The target is a DUF2283 domain-containing protein from the Parcubacteria group.

Target sequence: MKRKFLKISYEPEADVLRIEMRRGKLYDTIELGNFIIHLDKNLKPLYMEILKAKDFLLKTNQSVLRQIKEPVAVL

Starting binder sequence: MRERLREIIKKYAPELGEGFAEINLEFLDEAVKKIDPEDAAILLIAAYPGVLEKFKDKVDKEAIERFIDELEEEIERAESQ

This is the structural model for those sequences.
């Protein structure tokens, strides 16, 4: 079974992409760079927020501007 | 599973850029300290459809879709074991 999300939304004023994975009671929250992950008591993701979503987009799609005819060695 | 996820991320770095590899490898390495590698992969799979939907004219859609597909295949392979 592929992809299981409940809902995806974007808040333009805050530039935050919010993704709901499942319903549940919030127990803990962790921050990992641009990602904020909300967890239940079993440490399973309930929902995630991607802060500075435009910056995340630009960083994950740089190759278009720096077009190289052949694949480069990995970093 | 963590090592295979790292390989998939590195595979798409030439197409998506150094920033792609940096962000996703950092996310993976830090996330697996607290959540299962499978859940970390699911979060990556969830993150990119939102990007595609809201910012579609600013991304390499085909490369991102292939990346997502490979993550999904790895999850399915691990779940079949």
């Amino acid at each position: 079974m592929k992809r299981k999300f409940l809902k995806i939304s974007y808040e333009p004023e805050a530039d935050v992409l919010r993704i709901e994975m499942r319903r549940g009671k919030l127990y803990d929250t962790i921050e990992l760079g641009n990602f904020i992950i909300h967890l239940d008591k079993n440490l399973k993701p309930l929902y995630m927020e991607i802060l500075k979503a435009k910056d995340f987009l630009l960083k994950t799609n740089q190759s278009v501007l720096r077009q190289i005819k052949e694949p480069v060695a990995v970093l | 599973m963590r090592e295979r996820l790292r390989e998939i991320i590195k595979k798409y770095a030439p197409e998506l850029g150094e920033g792609f590899a940096e962000i996703n490898l950092e996310f993976l390495d830090e996330a697996v300290k607290k959540i299962d590698p499978e859940d970390a992969a699911i979060l990556l799979i969830a993150a990119y459809p939102g990007v595609l939907e809201k910012f579609k004219d600013k991304v390499d859609k085909e490369a991102i879709e292939r990346f997502i597909d490979e993550l999904e295949e790895e999850i399915e392979r691990a779940e079949s074991q």

All structures and binding outcomes here are computed, not measured.

## Mutant 1

Problem: Would a binder carrying p.Glu30Ser and p.Glu53Lys outcompete the starting design, our baseline?

Solution: Plausibly not; they are predicted to be evenly matched, and the baseline stays. Binder Ser30 rests against target Leu32 as the glutamate does. Binder Glu53 only grazes target Ile8, and lysine finds no lasting partner, so neither acidic group seems essential.

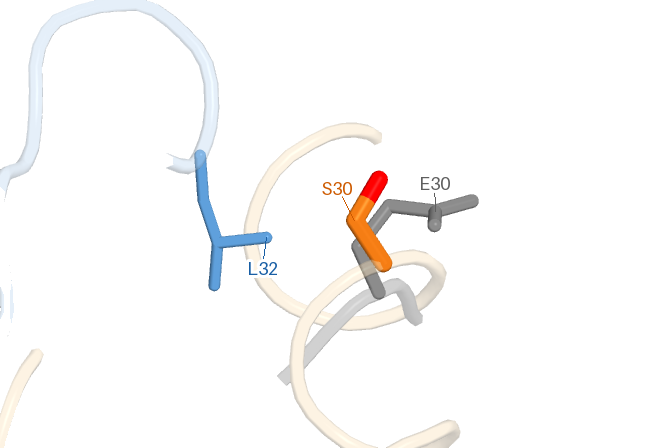
Binder p.Glu30Ser beside target Leu32, with the old side chain gray, the new one orange and target residues blue. The close-ups each come from a single predicted structure, whose polar contacts are dashed; the text counts only contacts that most of the models share.

## Mutant 2

Problem: In your view, do p.Tyr48Leu and p.Glu76Leu make the binder stick better?

Solution: No, predicted binding is worse, and both are dropped. Binder Tyr48, in helix 3, lies against target Phe56 and Thr60, while binder Glu76 hardly reaches target Lys2. The mutant cannot be placed reliably. Losing the broad aromatic ring is a plausible cause, though neither replacement is tested alone.

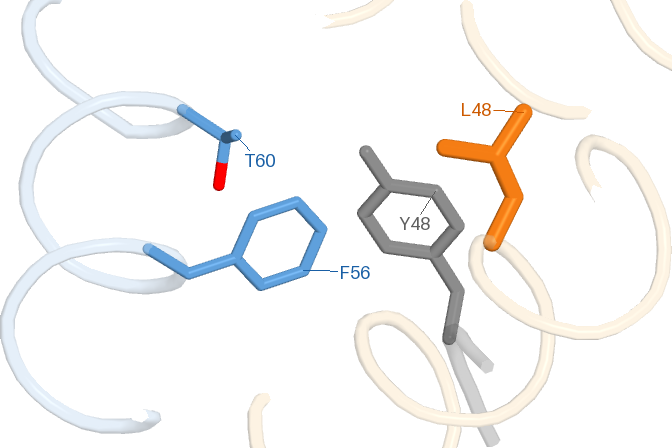
Binder p.Tyr48Leu with target Phe56 and Thr60.

## Mutant 3

Problem: What do you predict p.Glu30Arg and p.Lys58Ile do to complex formation?

Solution: It is predicted to be disfavoured, so the baseline stands. Binder Glu30 and Lys58 lean on target Leu32 and Leu57, respectively. One replacement reverses a charge and the other puts a branched side chain in a loop, but without a dependable pose we cannot say which matters.

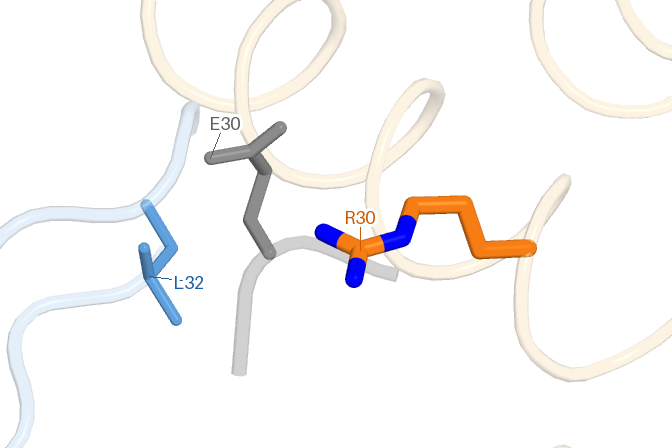
Binder p.Glu30Arg, laid onto the earlier pose, beside target Leu32.

## Mutant 4

Problem: As we decide what to keep, should the mutant with p.Lys58Pro and p.Asp60Asn bind worse than the baseline?

Solution: No, it is predicted to bind far better, and it becomes the baseline. Binder residue 58 leaves target Leu57 to brush Arg66 and Ile68. Binder residue 60 trades a backbone hydrogen bond to target Asn61 for packing against Arg66. Elsewhere, binder Ile23 gains target Phe35 and Thr60, and binder Lys54 gains target Ile8. A stiffer loop with fewer charges may seat the neighbouring helices better.

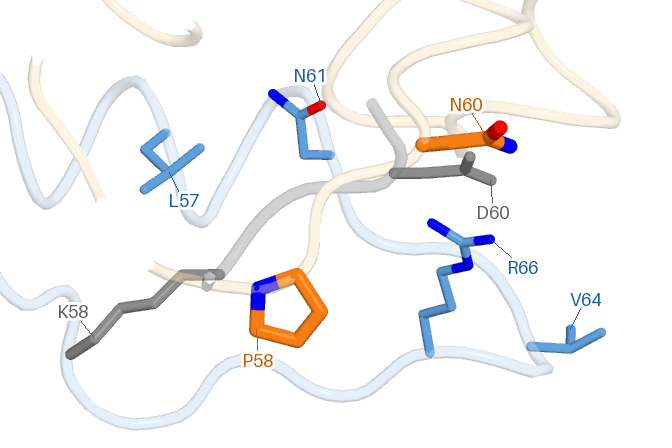
Binder p.Lys58Pro and p.Asp60Asn with target Leu57, Asn61, Val64 and Arg66.

## Mutant 5

Problem: What is your call on p.Asn60Asp: keep, cut or indifferent?

Solution: Cut; predicted binding probably worsens. Binder Asn60 rests on target Arg66, whereas aspartate only skims target Asn61 and Val64. Contacts from binder Ala46 to target Met21 and from binder Glu72 to target Met1 also go. This reversal tentatively gives asparagine a share of the previous gain, although simple charge attraction would favour aspartate near an arginine.

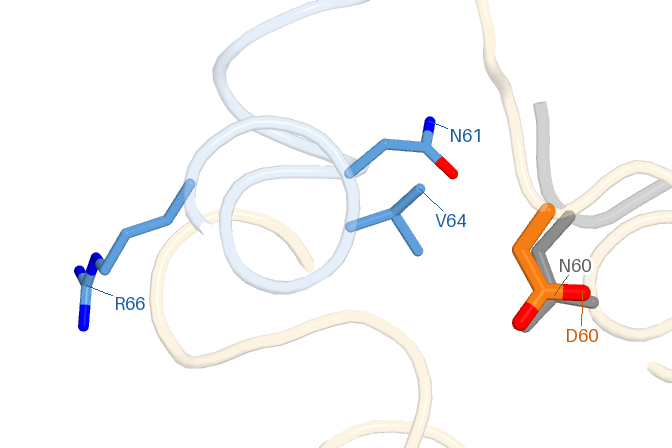
Binder p.Asn60Asp with target Asn61, Val64 and Arg66.

## Mutant 6

Problem: Would the mutant with p.Phe27Leu and p.Lys56Arg outcompete the baseline?

Solution: No, it is predicted to lose by a wide margin, and we discard it. Binder Phe27 covers target Leu32, Phe35 and Ile37. Binder Lys56 pairs its backbone with target Val72 and lies against both Val72 and Val74. The mutant has no trustworthy pose. Leucine may underfill the hydrophobic patch, but the arginine could also contribute.

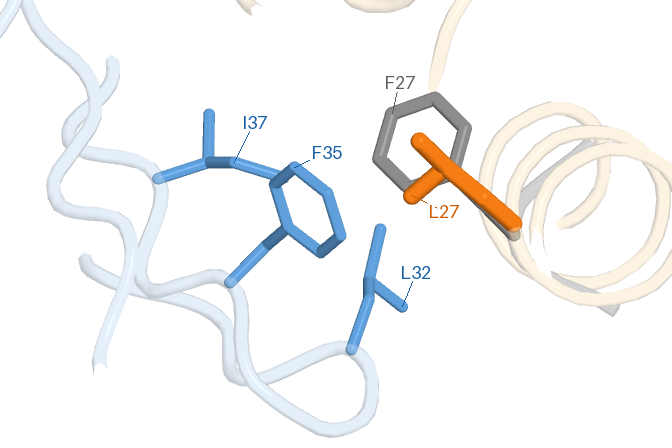
Binder p.Phe27Leu with target Leu32, Phe35 and Ile37.

## Mutant 7

Problem: Would you say p.Lys54Leu and p.Phe55Met make the binder stick better?

Solution: No, modelled binding stays roughly level, and the baseline is unchanged. Binder Lys54 touches target Ile8, Ser9, Tyr10 and Leu17 and pairs its backbone with Val74; leucine meets just target Tyr10 and Ala53. Binder Phe55 spans a surface including target Tyr10, Leu57 and Pro71, of which methionine retains only Leu57. A new salt bridge from binder Glu72 to target Arg3 may compensate, but the contacts do not fully explain the tie.

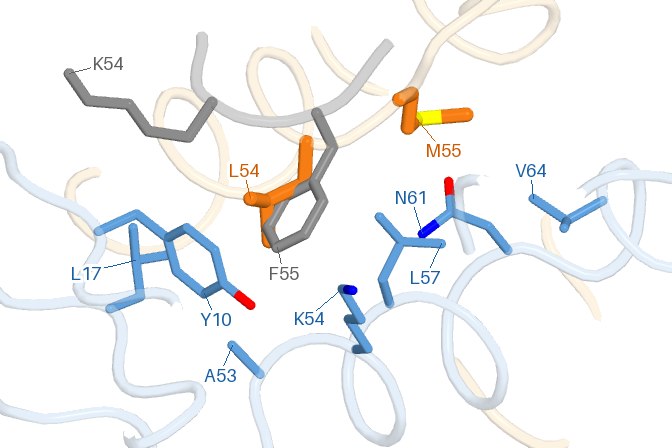
Binder p.Lys54Leu and p.Phe55Met with target residues including Tyr10, Leu17, Ala53 and Leu57.

## Mutant 8

Problem: How do you expect p.Lys34Arg and p.Lys56Glu to affect complex formation?

Solution: They are predicted to leave it about the same, and neither is adopted. Binder residue 34 keeps target Ile30 but loses Leu43 and the salt bridge to Asp28. Binder residue 56 lets go of target Val72 and Val74. These contacts may be dispensable, or offset as binder Glu72 again forms a salt bridge with target Arg3.

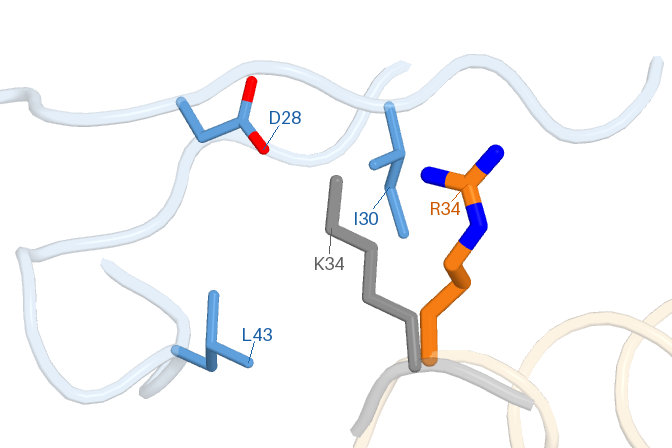
Binder p.Lys34Arg with target Asp28, Ile30 and Leu43.

## Mutant 9

Problem: May I ask whether the mutant with p.Gly17Asn and p.Lys56Phe should bind worse than the baseline?

Solution: Yes, far worse in the prediction, so it is set aside. Binder Gly17 grazes target Gln62, and binder Lys56 holds target Val72 and Val74; the mutant's placement is uncertain. Since the previous mutant tolerates losing those valine contacts, we might suspect lost glycine flexibility or an awkward aromatic ring, without being able to separate them.

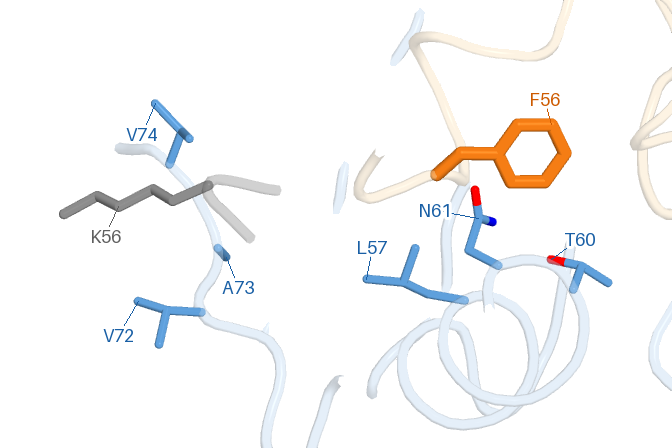
Binder p.Lys56Phe, laid onto the earlier pose, with target residues including Val72, Ala73 and Val74.

## Mutant 10

Problem: Give me a call on p.Asp57Ile: keep, cut or indifferent?

Solution: Cut; computed binding worsens sharply. Binder Asp57 sits against target Ile68 and Pro71 and hydrogen-bonds to the backbone of Val72. No convincing pose emerges with isoleucine. Its side chain cannot make that bond, and its branching may also distort the binder's loop.

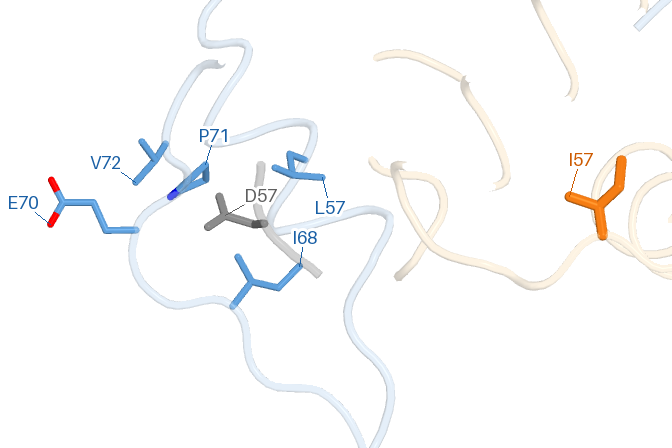
Binder p.Asp57Ile, laid onto the earlier pose, with target residues including Ile68, Pro71 and Val72.

## Mutant 11

Problem: Would the p.Glu72Lys mutant outcompete the baseline for the target?

Solution: No, it is expected to lose heavily, and glutamate stays. Binder Glu72, in helix 4, touches target Met1 and Lys2 and hydrogen-bonds to the backbone of Lys2 and Arg3. The mutant cannot be positioned with confidence. Lysine's charged tip cannot accept hydrogen bonds and is plausibly repelled by this positive end of the target.

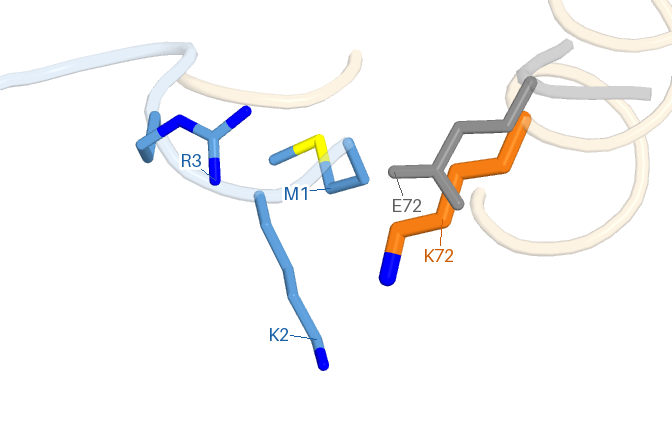
Binder p.Glu72Lys with target Met1, Lys2 and Arg3.

## Mutant 12

Problem: I would welcome your view: do p.Leu43Phe and p.Asn60Gln make the binder stick better?

Solution: No, they make predicted binding much worse, and both are rejected. Binder Leu43 nestles among target Met21, Ile37, Pro45 and Met48, while binder Asn60 meets target Arg66. No reliable complex appears for the mutant. Phenylalanine may overcrowd the hydrophobic pocket, although the longer glutamine cannot be cleared of blame.

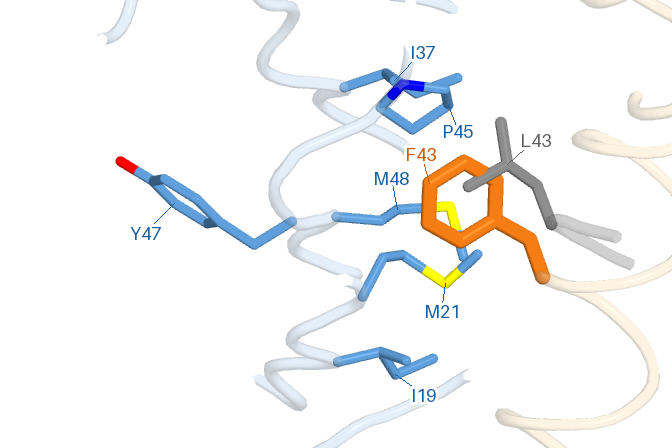
Binder p.Leu43Phe with target residues including Met21, Ile37, Pro45 and Met48.

## Mutant 13

Problem: What outcome do you predict for complex formation with p.Pro49Val and p.Ile75Leu?

Solution: It is predicted to be strongly favoured, and this mutant becomes the baseline. Binder residue 49 moves from target Met1 and Phe5 to Arg3 and Leu6, while binder residue 75 merely shifts a glancing contact from target Arg3 to Met1. Binder Ile42 and Ile45 gain target Met1, and binder Ala46 exchanges target Phe5 for Leu6, though some packing elsewhere is lost. Removing proline may regularise helix 3 against the target's N-terminal stretch, but the gain belongs to the pair.

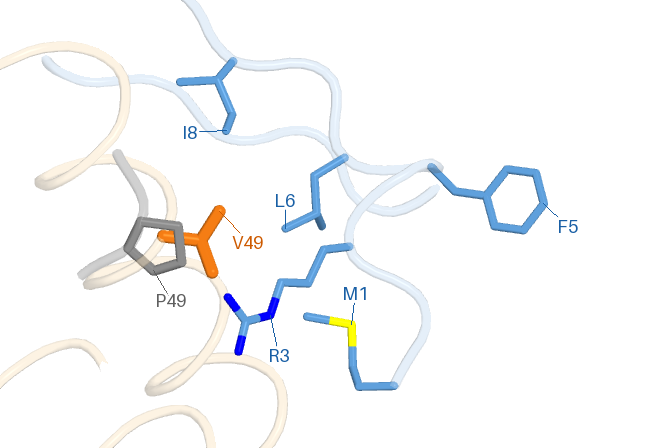
Binder p.Pro49Val with target Met1, Arg3, Phe5, Leu6 and Ile8.

## Mutant 14

Problem: Should the p.Leu43Ala mutant bind the target worse than the baseline?

Solution: Yes, it is modelled as worse, so leucine remains. Binder Leu43 fits against target Met21, Ile37, Pro45 and Met48; alanine loses the proline and scarcely reaches the others, probably leaving a hollow. Together with the phenylalanine mutant, this suggests a pocket suited to a medium-sized hydrophobic side chain.

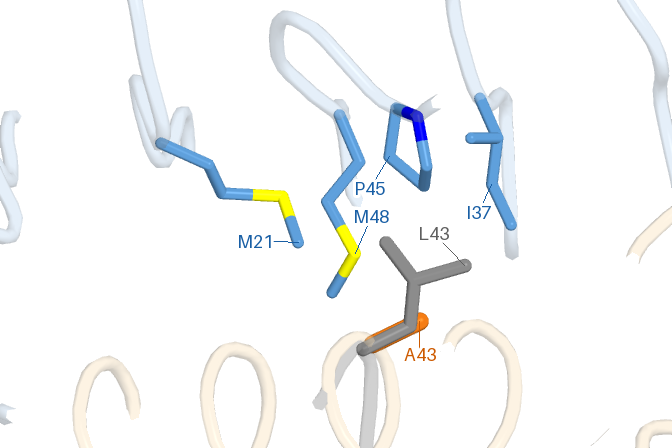
Binder p.Leu43Ala with target Met21, Ile37, Pro45 and Met48.

## Mutant 15

Problem: For p.Ile45Ala with p.Asn60Lys, do you say keep, cut or indifferent?

Solution: Cut; binding is expected to worsen. Binder residue 45 touches target Met1 either way, and binder Lys60 turns a faint contact with target Asn61 into hydrogen bonds. Other polar contacts appear, but binder Phe20, Glu30 and Lys34 lose their packing against target Thr60, Leu32 and Leu43, respectively. Added hydrogen bonds may not repay lost packing, and neither replacement can be singled out.

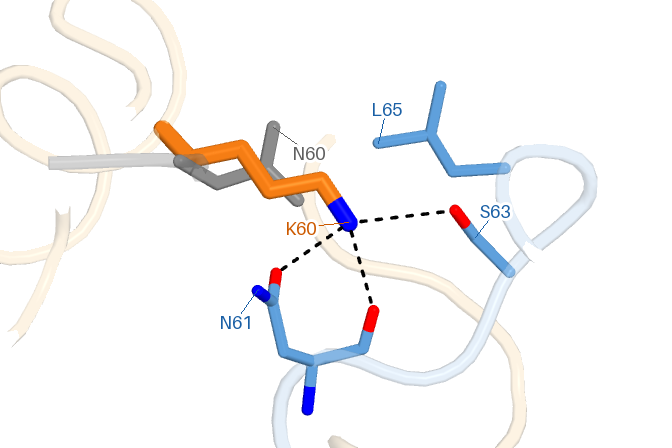
Binder p.Asn60Lys with target Asn61, Ser63 and Leu65.

## Mutant 16

Problem: Would a binder with p.Tyr48Val and p.Val49Gln outcompete the baseline?

Solution: No, the prediction is that it would lose, and the baseline holds. Binder Tyr48 lies against target Phe56, whereas valine has no stable partner. Binder residue 49 swaps target Arg3 and Leu6 for Phe5, and binder Ile42 and Ile45 shift from target Met1 to Arg3. Both mutants lacking Tyr48 fare worse, hinting that its ring matters, though each carries a second replacement.

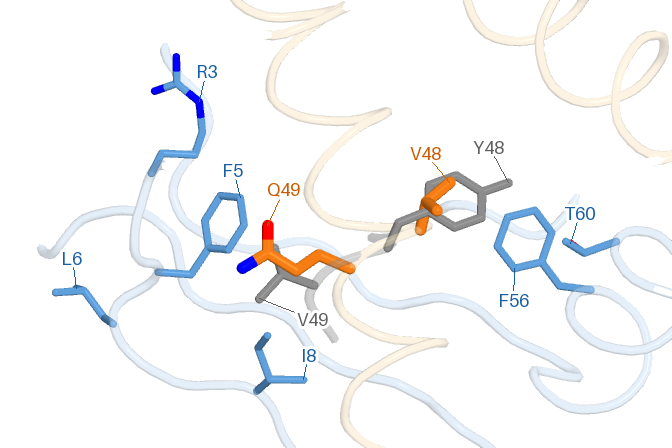
Binder p.Tyr48Val and p.Val49Gln with target residues including Arg3, Phe5, Leu6 and Phe56.

## Mutant 17

Problem: Do you think p.Ala47Asp makes the binder stick better to the target?

Solution: No, modelled binding is far worse, and alanine is retained. Binder Ala47 lightly touches target Leu17, Ile19, Phe35, Met48 and Ile50. Aspartate presses more closely on the last three, but closer contact need not help. Burying a charge among hydrophobic side chains probably strips away its water with nothing offered in return.

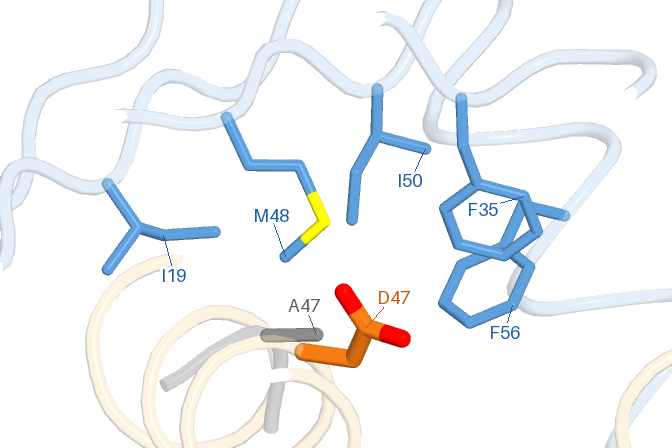
Binder p.Ala47Asp with target Ile19, Phe35, Met48, Ile50 and Phe56.

## Mutant 18

Problem: What do you predict p.Pro58Gly does to complex formation?

Solution: It is predicted to be favoured, and glycine joins the baseline. Binder Pro58 now only brushes target Leu57, and glycine makes similarly light contact with target Leu57, Asn61 and Val64. The gains lie nearby: binder Lys54 forms a backbone hydrogen bond with target Val74, and binder Phe55 picks up target Pro71 and Ala73. Glycine's freedom may let the loop settle against the target's tail.

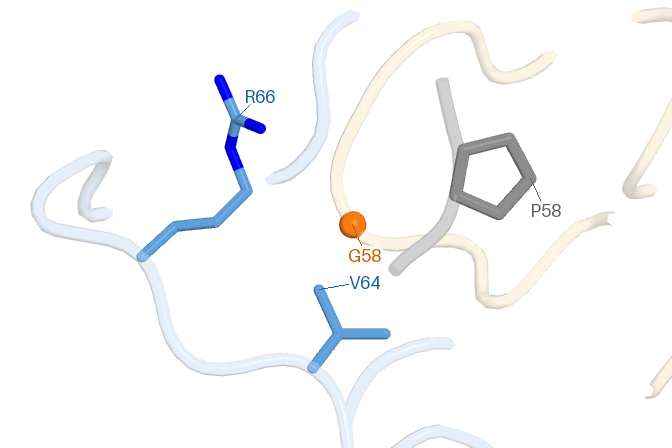
Binder p.Pro58Gly, with the old binder laid onto the new pose, near target Val64 and Arg66.

## Mutant 19

Problem: In choosing what to keep, should we expect the mutant with p.Leu16His and p.Gly50Phe to bind worse than the baseline?

Solution: Yes, it is predicted to be far worse, and we pass it over. Binder residue 16 keeps its backbone hydrogen bond with target Gln62. Binder Gly50 skims target Ile8 and Leu17, while phenylalanine presses on both and on Tyr10. Despite gains elsewhere, binder Glu15, Ala46 and Glu53 lose target Ser63, Met21 and Ile8, respectively. The ring may shift helix 3, but the contacts do not clearly explain so large a drop or isolate its cause.

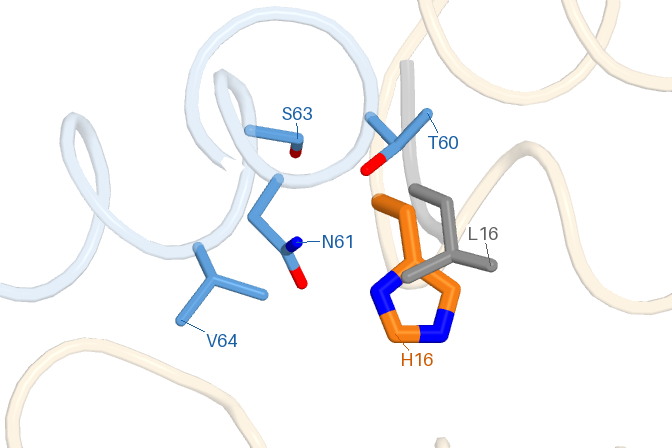
Binder p.Leu16His with target Thr60, Asn61, Ser63 and Val64.

## What the predictions favour

The best design is mutant 18, which carries p.Pro49Val, p.Lys58Gly, p.Asp60Asn and p.Ile75Leu and is predicted to bind far better than the start.

Final binder sequence: MRERLREIIKKYAPELGEGFAEINLEFLDEAVKKIDPEDAAILLIAAYVGVLEKFKDGVNKEAIERFIDELEEELERAESQ

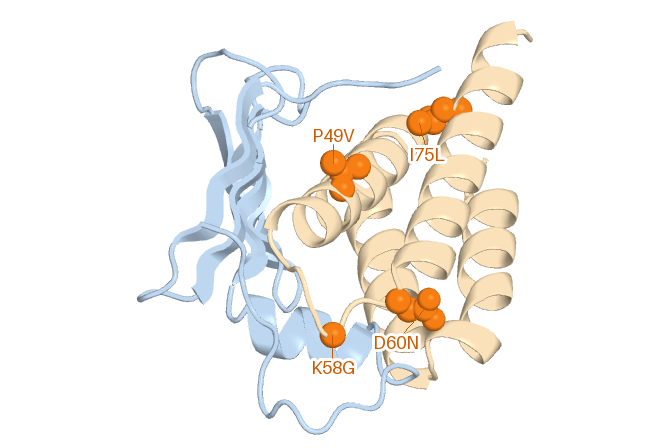
The final complex, with the target pale blue, the binder pale orange and side chains that differ from the start as orange spheres.

The predictions favour a hydrophobic core of well-matched sizes. Single replacements support binder Leu43 against target Met21, Ile37, Pro45 and Met48, and a small, uncharged binder Ala47 beside target Met48. Paired replacements suggest, less firmly, keeping aromatic binder Phe27 on target Leu32, Phe35 and Ile37, aromatic binder Tyr48 on target Phe56, and glycine at binder position 50.

Around that core, they favour acidic binder Glu72 near target Arg3, binder Val49 and Leu75 together, and a binder loop with hydrogen-bonding Asp57, flexible Gly58 and probably neutral Asn60. On the binder, they argue against shrinking residue 43, burying a charge at 47, putting isoleucine at 57 or placing a positive charge at 72, and more tentatively against bulky rings at 43 and 50.